The target is the thiamine biosynthesis protein ThiS from Burkholderiales.

Target sequence: MSTHIQIFLDDQALSLPAPLSLADLLQAHQRAPESVATALNGMFVAREARAQTQLAHGDAVLLFKAIVGG

Starting antibody Fv, with heavy (H:) and light (L:) chains each numbered sequentially: VH: EVQLVESGGGLVQPGGSLRLSCAASGFTLDNYDMHWVRQAPGKGLEWVASIYPGDDVPYYADSVKGRFTISADTSKNTAYLQMNSLRAEDTAVYYCARQEFEEGSGFYLGYWGQGTLVTVSS VL: DIQMTQSPSSLSASVGDRVTITCRASQSIRKYVAWYQQKPGKAPKLLIYSTSKLQSGVPSRFSGSRSGTDFTLTISSLQPEDFATYYCQQLRPRSSTFGEGTKVEIK

In silico complex, binder last:
């Protein structure tokens, strides 16, 4: 672990070791990662893309209710 | 002791250019977002730009986007603000400030320089 | 962008008075509001961050609070050295907005 990034997850400011994917963030900080939808800096990120989505210093992740069946 | 010293202000004609420096001491620039904040005479504070030297990614207020460039040289422990196409409304004292981070609490500007005056006048 | 509407623009009060300054955010924001004091000819000085946390060395008569999108700085018993202009700030990872400022004059 050589570097930390500072990010927001909803209204929580976090300092986390980089590199860090969105999937890693949710695994560590969200009780039910598959129950939420996510936006990264205002742009939707599909569940399937989370593991390949690398977080950067200053990123803001918003969680909201996933819409089932739609 | 953390210190920030701005320099490079002066009198410049509209349309001209000026480069401000923010020399940092007492810490290494690499790990802190650095900000420029300006204050026109008799007016309030206006955020101008920020950069995180660790990834070299800048952000700008709409009022300066396309005209100003913030940068950092970590080997000189100095941040810069390149100001091009200057206008009368850019006349202000320009402060640099260091962003603090506290986990769970967020961000704030904990250390400020004393400012450098830029006057844009014909 | 978030707008921070600060009120009042100025006020006069006596030593010992309770003073209240308000910033209203144009949309729902997190607790990332800070308050600064600025005296003439000086750089701003941080008083409060994260809405209500007091910076080290700041007297306890200063406090901060929030109700919805309204953020409040309170001086519980105004002192002569509190003559200054006060600014709120919303600092987000990629942008920042200051309130217009409140000049506090002591009668």
């Amino acid at each position: 672990m050589s570097t930390h990034i500072q990010i927001f997850l909803d209204d929580q400011a976090l300092s986390l070791p980089a590199p860090l994917s969105l999937a890693d963030l949710l695994q560590a900080h969200q009780r039910a990662p598959e129950s939420v939808a996510t936006a990264l800096n205002g742009m939707f990120v599909a569940r399937e893309a989370r593991a390949q989505t690398q977080l950067a210093h200053g990123d803001a992740v918003l969680l909201f209710k996933a819409i089932v069946g739609g | 002791e953390v210190q920030l010293v701005e320099s490079g202000g002066g009198l410049v004609q509209p349309g001209g250019s000026l480069r401000l420096s923010c020399a940092a001491s007492g810490f290494t620039l690499d790990n802190y977002d650095m900000h420029w904040v300006r204050q026109a005479p008799g007016k309030g504070l206006e955020w101008v730009a920020s950069i995180y030297p660790g990834d070299d990614v800048p952000y700008y207020a709409d009022s300066v986007k396309g005209r100003f460039t913030i940068s950092a040289d970590t080997s000189k422990n100095t941040a810069y603000l390149q100001m091009n196409s200057l206008r009368a409304e850019d006349t202000a004292v320009y402060y640099c400030a260091r962003q603090e981070f506290e986990e769970g609490s967020g961000f704030y500007l904990g250390y400020w320089g004393q400012g450098t005056l830029v006057t844009v006048s014909s | 962008d978030i707008q921070m509407t600060q009120s009042p623009s100025s006020l006069s009060a006596s030593v010992g008075d309770r003073v209240t300054i308000t910033c209203r955010a144009s949309q729902s924001i997190r607790k990332y509001v800070a308050w600064y004091q600025q005296k003439p000819g000086k750089a701003p000085k941080l008083l409060i961050y994260s809405t209500s946390k007091l910076q080290s060395g700041v007297p306890s008569r200063f406090s901060g609070s929030r109700s919805g999108t309204d953020f409040t700085l309170t001086i519980s018993s105004l002192q002569p050295e509190d003559f200054a202009t006060y600014y709120c700030q919303q600092l987000r990872p990629r942008s920042s907005t200051f309130g217009e400022g409140t000049k506090v004059e002591i009668k």

All structures and binding outcomes here are computational predictions, and none has been measured.

## Mutant 1

With H:Y52E, H:F101Y and L:Y32F, predicted engagement of the target wanes relative to the starting design, our baseline. In that design, H:Tyr52 rests against target His57, while H:Phe101 in CDR-H3 covers the target strand residues Gln6, Ala13, Leu14 and Ser15. L:Tyr32 meets target Phe8 and hydrogen-bonds to the backbone of Asp11. The mutant cannot be placed reliably on the target, so its contacts are unknown, and we cannot say which mutation is responsible.

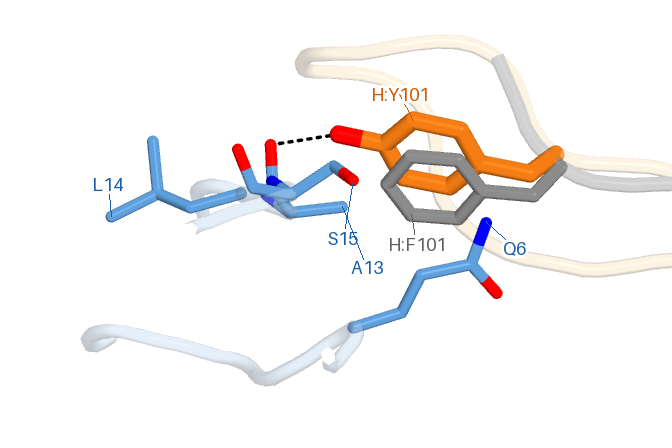
H:F101Y near target Gln6, Ala13, Leu14 and Ser15, with the old side chain gray, the new one orange and target residues blue. Only one of the repeated predictions is pictured each time, with dashes for its possible hydrogen bonds; only those that persist from model to model count as bonds in the text.

## Mutant 2

We next build H:P58T, L:R30Y and L:R94K into the baseline and obtain a weaker predicted binder, with an uncertain orientation. H:Pro58 has no stable target contact to lose, but both arginines face acidic target loops: L:Arg30 lies against Asp10, and L:Arg94 forms a salt bridge with Asp59. Tyrosine removes a positive charge, while lysine keeps one but offers fewer hydrogen-bonding geometries. Either change could matter.

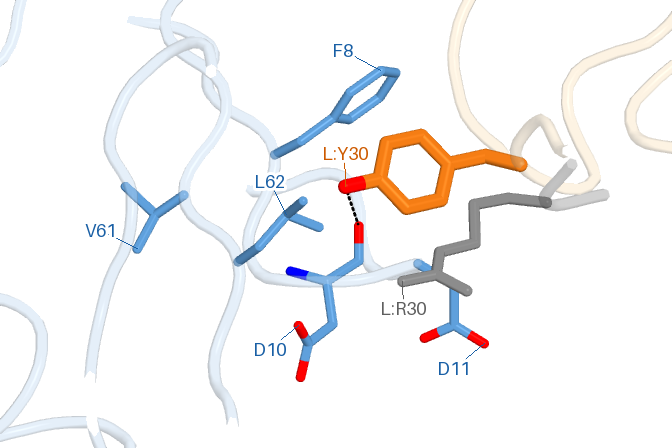
L:R30Y beside target Phe8, Asp10, Asp11 and Leu62.

## Mutant 3

Given H:F101S and L:R94G, predicted binding drops, and no dependable complex emerges. Serine is too small to cover the target strands as H:Phe101 does, and glycine has no side chain to pair with target Asp59. Stripping both sites together plausibly leaves too little to hold the antibody in place.

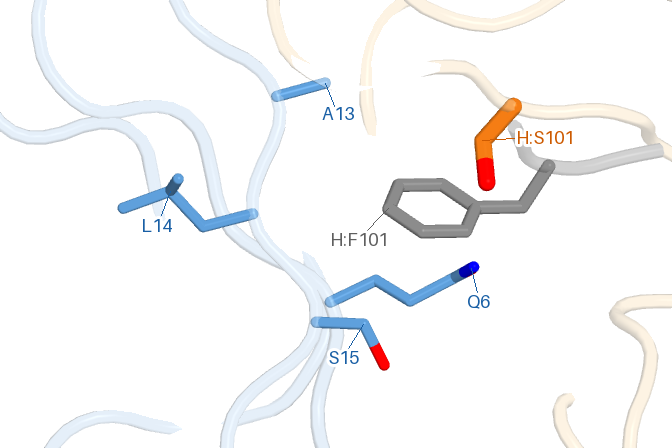
H:F101S with target Gln6, Ala13, Leu14 and Ser15.

## Mutant 4

Modelled engagement weakens with H:F101P, L:P93A and L:R94K. Proline replaces the broad ring over the target strands and restricts the CDR-H3 backbone. In CDR-L3, alanine replaces a proline that sits against target Phe8 and Gly58, and lysine again replaces the partner of Asp59. The binding geometry is unresolved, so these remain candidate causes.

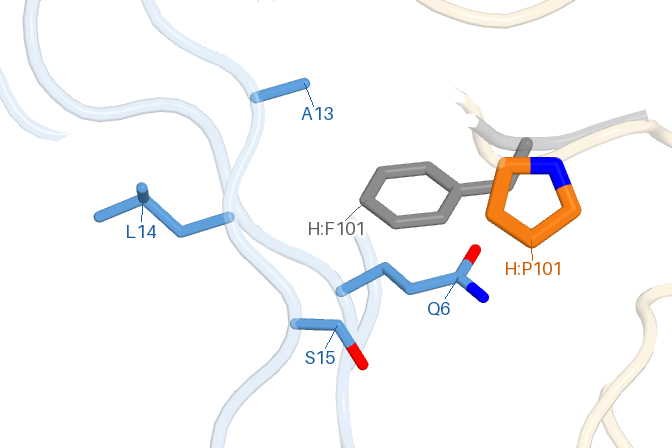
H:F101P near target Gln6, Ala13, Leu14 and Ser15.

## Mutant 5

The H:Y52E, L:Y32R mutant is expected to bind more weakly than the baseline. Aromatic rings that lie against target His57 and Phe8 both give way to flexible, charged side chains, and the model finds no clear way to seat the antibody. Flat rings probably suit these partners better, since burying a charge carries a desolvation cost.

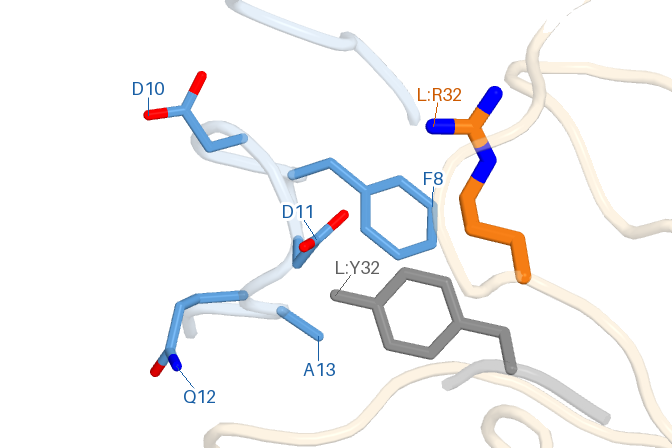
L:Y32R among target Phe8, Asp10, Asp11, Gln12 and Ala13.

## Mutant 6

Computed binding falls with H:E102R and L:R94P. H:Glu102 only grazes target Ala13, although arginine reverses its charge. Proline at L:94 cannot form the salt bridge to target Asp59, and it follows another proline, which may stiffen CDR-L3. With no trustworthy model of the complex, we cannot separate these effects.

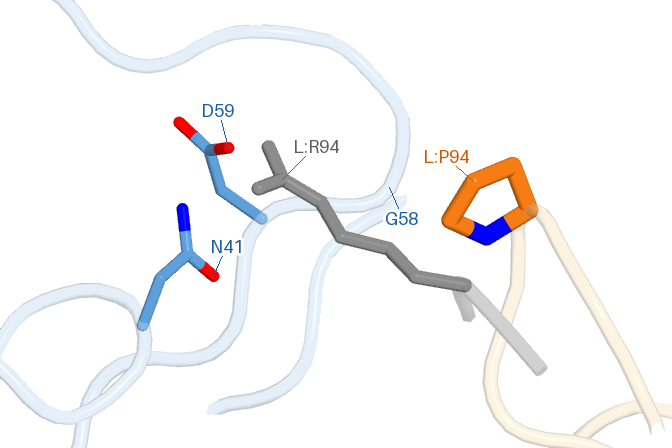
L:R94P beside target Asn41, Gly58 and Asp59.

## Mutant 7

With L:Y32R, L:P93Q and L:R94T, predicted engagement diminishes and the placement is again uncertain. L:Tyr32 and L:Pro93 both touch target Phe8, and their replacements are more polar. Threonine also removes the charge opposite target Asp59. A poorer match to the nonpolar Phe8 ring is one possible explanation.

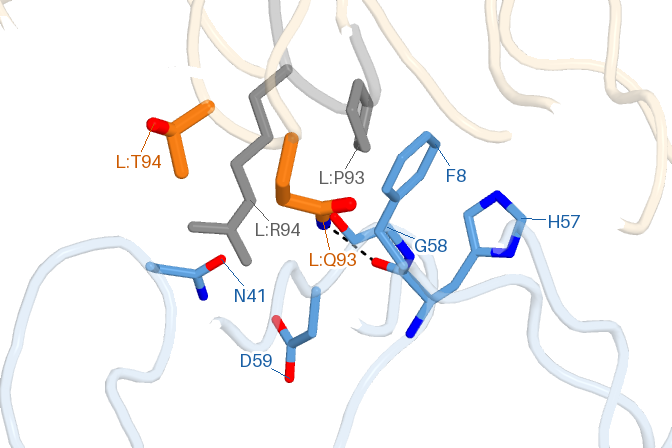
L:P93Q and L:R94T near target Phe8, His57, Gly58 and Asp59.

## Mutant 8

Adding H:E103P and L:P93A to the baseline gives a weaker predicted binder that cannot be positioned with confidence. H:Glu103 lies against target Leu14, and its neighbor H:Gly104 makes a backbone-to-backbone hydrogen bond with Ala13. Proline could distort this stretch of CDR-H3, though the trimmed side chain at L:93 may also contribute. The starting design remains the baseline.

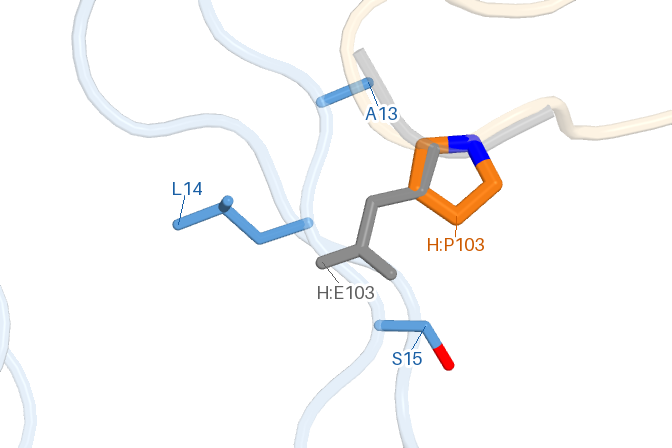
H:E103P laid onto the baseline's pose, with target Ala13, Leu14 and Ser15.

## Mutant 9

Given L:Y32F and L:P93G, predicted binding rises sharply. L:Phe32 gives up the tyrosine's hydrogen bond but lies against both target Phe8 and Asp11. L:Gly93 loses proline's packing on Phe8 and only brushes Gly58. Nearby, L:Lys31 gains hydrogen bonds to target Asp11, and L:Arg30 gains a salt bridge to Asp10, while L:Arg94 loses its bridge to Asp59.

A smaller, more flexible residue at L:93 and a ring without a hydroxyl at L:32 may together let CDR-L1 settle against the acidic loop. Neither earns the credit alone, and L:Y32F was also part of the unsuccessful mutant 1. Both mutations enter the baseline.

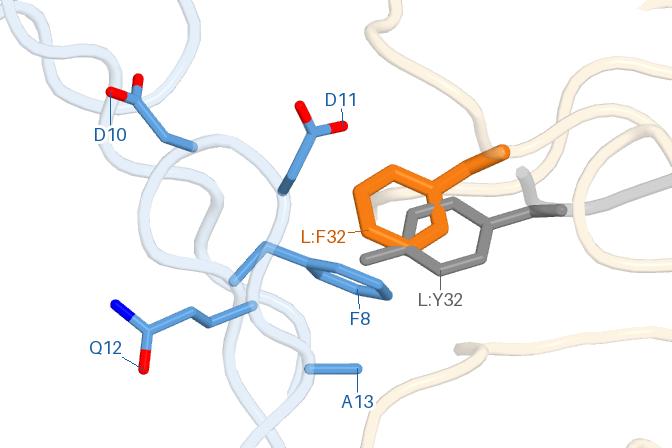
L:Y32F with target Phe8, Asp10, Asp11, Gln12 and Ala13.

## Mutant 10

Predicted engagement falls steeply with H:F107Y and L:R30S, and the bound arrangement becomes unclear. In the new baseline, H:Phe107 nestles against target Gln6, Phe8 and Gly58, where an added hydroxyl may not fit. L:Arg30 reaches along target Asp10, Asp11 and Leu62 and pairs with the charge of Asp10. Serine has neither that reach nor that charge.

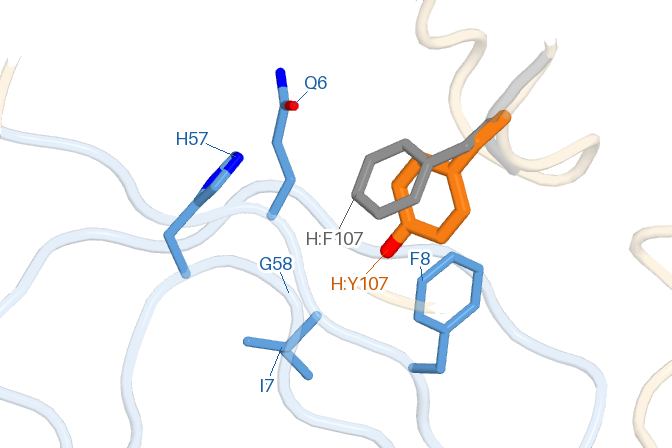
H:F107Y laid onto the baseline's pose, near target Gln6, Phe8, His57 and Gly58.

## Mutant 11

The mutant carrying H:F101L, H:E103I and L:R94L is a much weaker predicted binder than the baseline, with no settled orientation. Leucine keeps H:101 hydrophobic but lacks the flat face that covers the target strands. H:Glu103 and L:Arg94 now hydrogen-bond to the backbone of target Ser15 and His57, respectively, which aliphatic side chains cannot do. Hydrophobicity alone seems a poor substitute for shape and polar pairing.

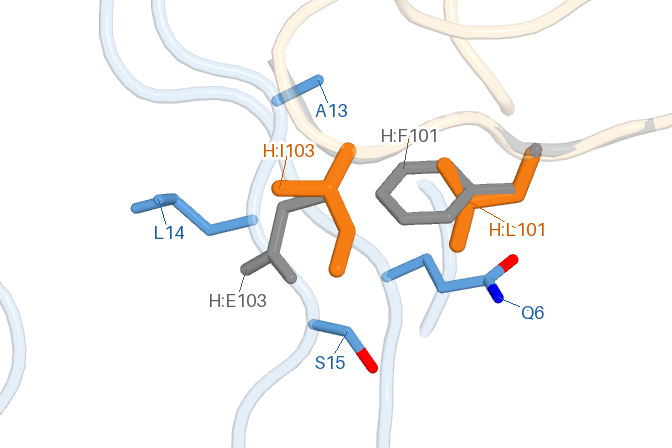
H:F101L and H:E103I laid onto the baseline's pose, with target Gln6, Ala13, Leu14 and Ser15.

## Mutant 12

With H:E102T and L:K31R, computed binding declines. H:Thr102 skims target Ala13 just as glutamate does. L:Arg31 still touches target Asp11 and hydrogen-bonds to its backbone, but the bond from the antibody's own backbone disappears. Elsewhere, H:Glu103 loses its packing against target Leu14, and L:Arg92 against Ala60. The cost may come from small shifts spread across the interface, and we keep the baseline.

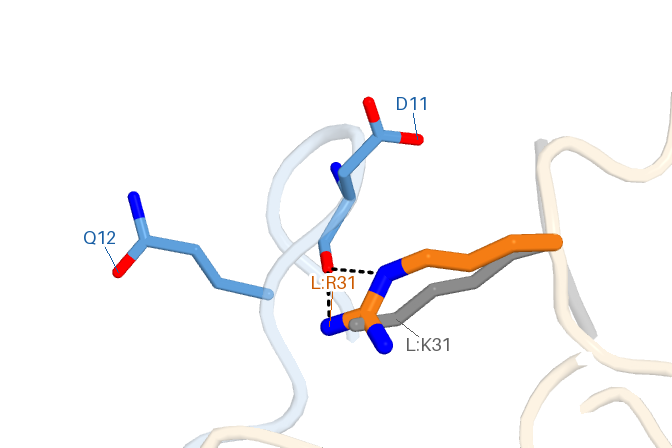
L:K31R beside target Asp11 and Gln12.

## Mutant 13

Modelled engagement intensifies with H:G54P and L:R92F. Position H:54 in CDR-H2 makes no lasting target contact as either residue, although proline may steady the loop. L:Phe92 meets target Phe8 and Ala60 as arginine did, and an uncharged ring plausibly suits this nonpolar patch better. L:Arg94 regains its salt bridge to target Asp59, while the backbone of L:Lys31 loses its hydrogen bond to Asp11. We carry both mutations forward without knowing their separate contributions.

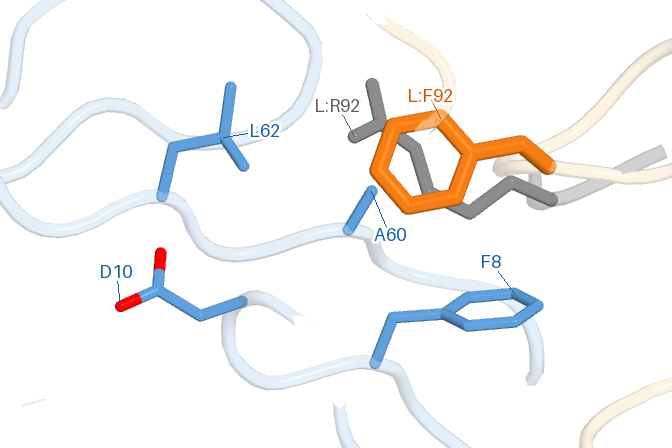
L:R92F among target Phe8, Asp10, Ala60 and Leu62.

## Mutant 14

Building H:P58T, H:Y108W and L:L91H into this baseline yields a stronger predicted binder. Their own contacts do not explain it: H:58 and H:108 have no consistent target partner before or after, and L:91 only grazes target Phe8 either way.

The gains appear elsewhere. H:Tyr52 and H:Tyr59 form hydrogen bonds to the backbone of target His4 and His57, respectively, and H:Glu103 now leans on Ser15. We infer that the mutations adjust how the loops sit, and all three join the baseline.

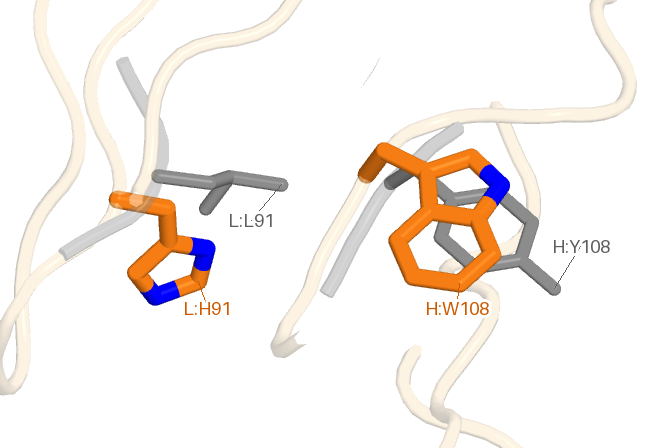
L:L91H and H:Y108W, with no target residue close enough to be drawn.

## Mutant 15

Given H:Y52F and H:Y59L, predicted binding drops. H:Phe52 stays against target His57 and touches Ser2, but has no hydroxyl to offer the His4 backbone. H:Leu59 loses the hydrogen bond to His57 and makes no steady contact. Packing also lapses between H:Asp33 and target His57, and between L:Arg30 and target Leu62. The tyrosine hydroxyls appear useful, at least as a pair.

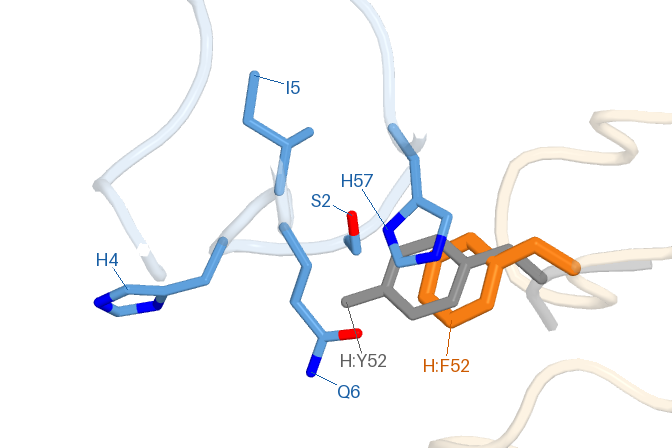
H:Y52F near target Ser2, His4, Gln6 and His57.

## Mutant 16

With H:Y52L and L:F32R, expected engagement weakens greatly, and no reliable complex is found. Leucine removes both the ring against target His57 and the hydroxyl that reaches His4. Arginine replaces the ring against target Phe8 and Asp11. Despite the nearby aspartates, every mutant with arginine at L:32 fares worse, suggesting a preference for an aromatic ring, although other mutations always accompany it.

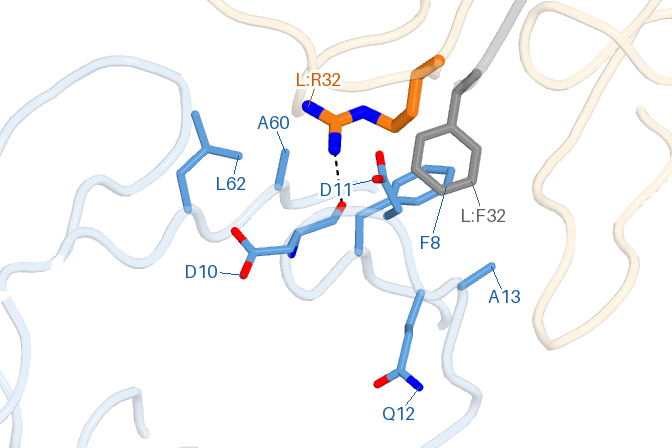
L:F32R with target Phe8, Asp10, Asp11, Ala60 and Leu62.

## Mutant 17

The H:Y59G, L:F32Y, L:G93N mutant is predicted to bind far more weakly than the baseline. H:Gly59 loses the hydrogen bond to target His57. L:Tyr32 stays against target Phe8 and recovers its bond to the Asp11 backbone, but no longer packs against that residue. L:Asn93, like glycine, only brushes target Phe8, Asn41, Gly58 and Ala60, while L:Arg94 gains contact with Gly58. These changes only partly explain so large a loss; reduced backbone freedom at L:93 may contribute.

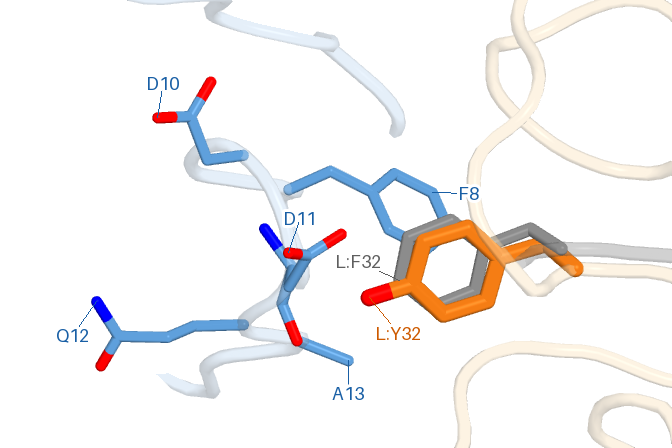
L:F32Y beside target Phe8, Asp10, Asp11, Gln12 and Ala13.

## What the predictions favor

The best design is mutant 14, which carries H:G54P, H:P58T, H:Y108W, L:Y32F, L:L91H, L:R92F and L:P93G. Its interface is modelled with confidence, and its predicted binding is far stronger than that of the starting design.

Final sequence: VH: EVQLVESGGGLVQPGGSLRLSCAASGFTLDNYDMHWVRQAPGKGLEWVASIYPPDDVTYYADSVKGRFTISADTSKNTAYLQMNSLRAEDTAVYYCARQEFEEGSGFWLGYWGQGTLVTVSS VL: DIQMTQSPSSLSASVGDRVTITCRASQSIRKFVAWYQQKPGKAPKLLIYSTSKLQSGVPSRFSGSRSGTDFTLTISSLQPEDFATYYCQQHFGRSSTFGEGTKVEIK

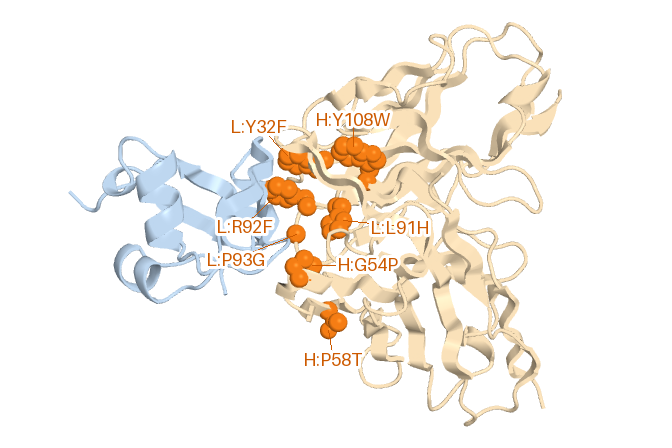
The final complex, with the target pale blue, the antibody pale orange and side chains that differ from the start as orange spheres.

The predictions favor aromatic rings around target Phe8, supplied by H:Phe107, L:Phe32 and L:Phe92, with the last also covering Ala60 and Leu62. A flexible glycine at L:93 goes well with this cluster. Along the target strand from Ala13 to Ser15, they favor the broad ring of H:Phe101, together with backbone-directed hydrogen bonds from H:Glu103 and H:Gly104.

Polar side chains complete the interface. H:Asp33 hydrogen-bonds to target His57, and tyrosines at H:52 and H:59 reach the backbone of His4 and His57. Arginines suit the acidic loops: L:Arg30 ends up paired with target Asp11 and L:Arg94 with Asp59, although the Asp59 bridge is absent from one much-improved design.

Because every mutant combines mutations, advice on single positions remains an inference. The predictions argue against charged residues at H:52 or L:32, replacing H:Phe101, putting proline at H:101 or H:103, removing the CDR-H2 tyrosine hydroxyls, and giving up the arginines that face the target's aspartates.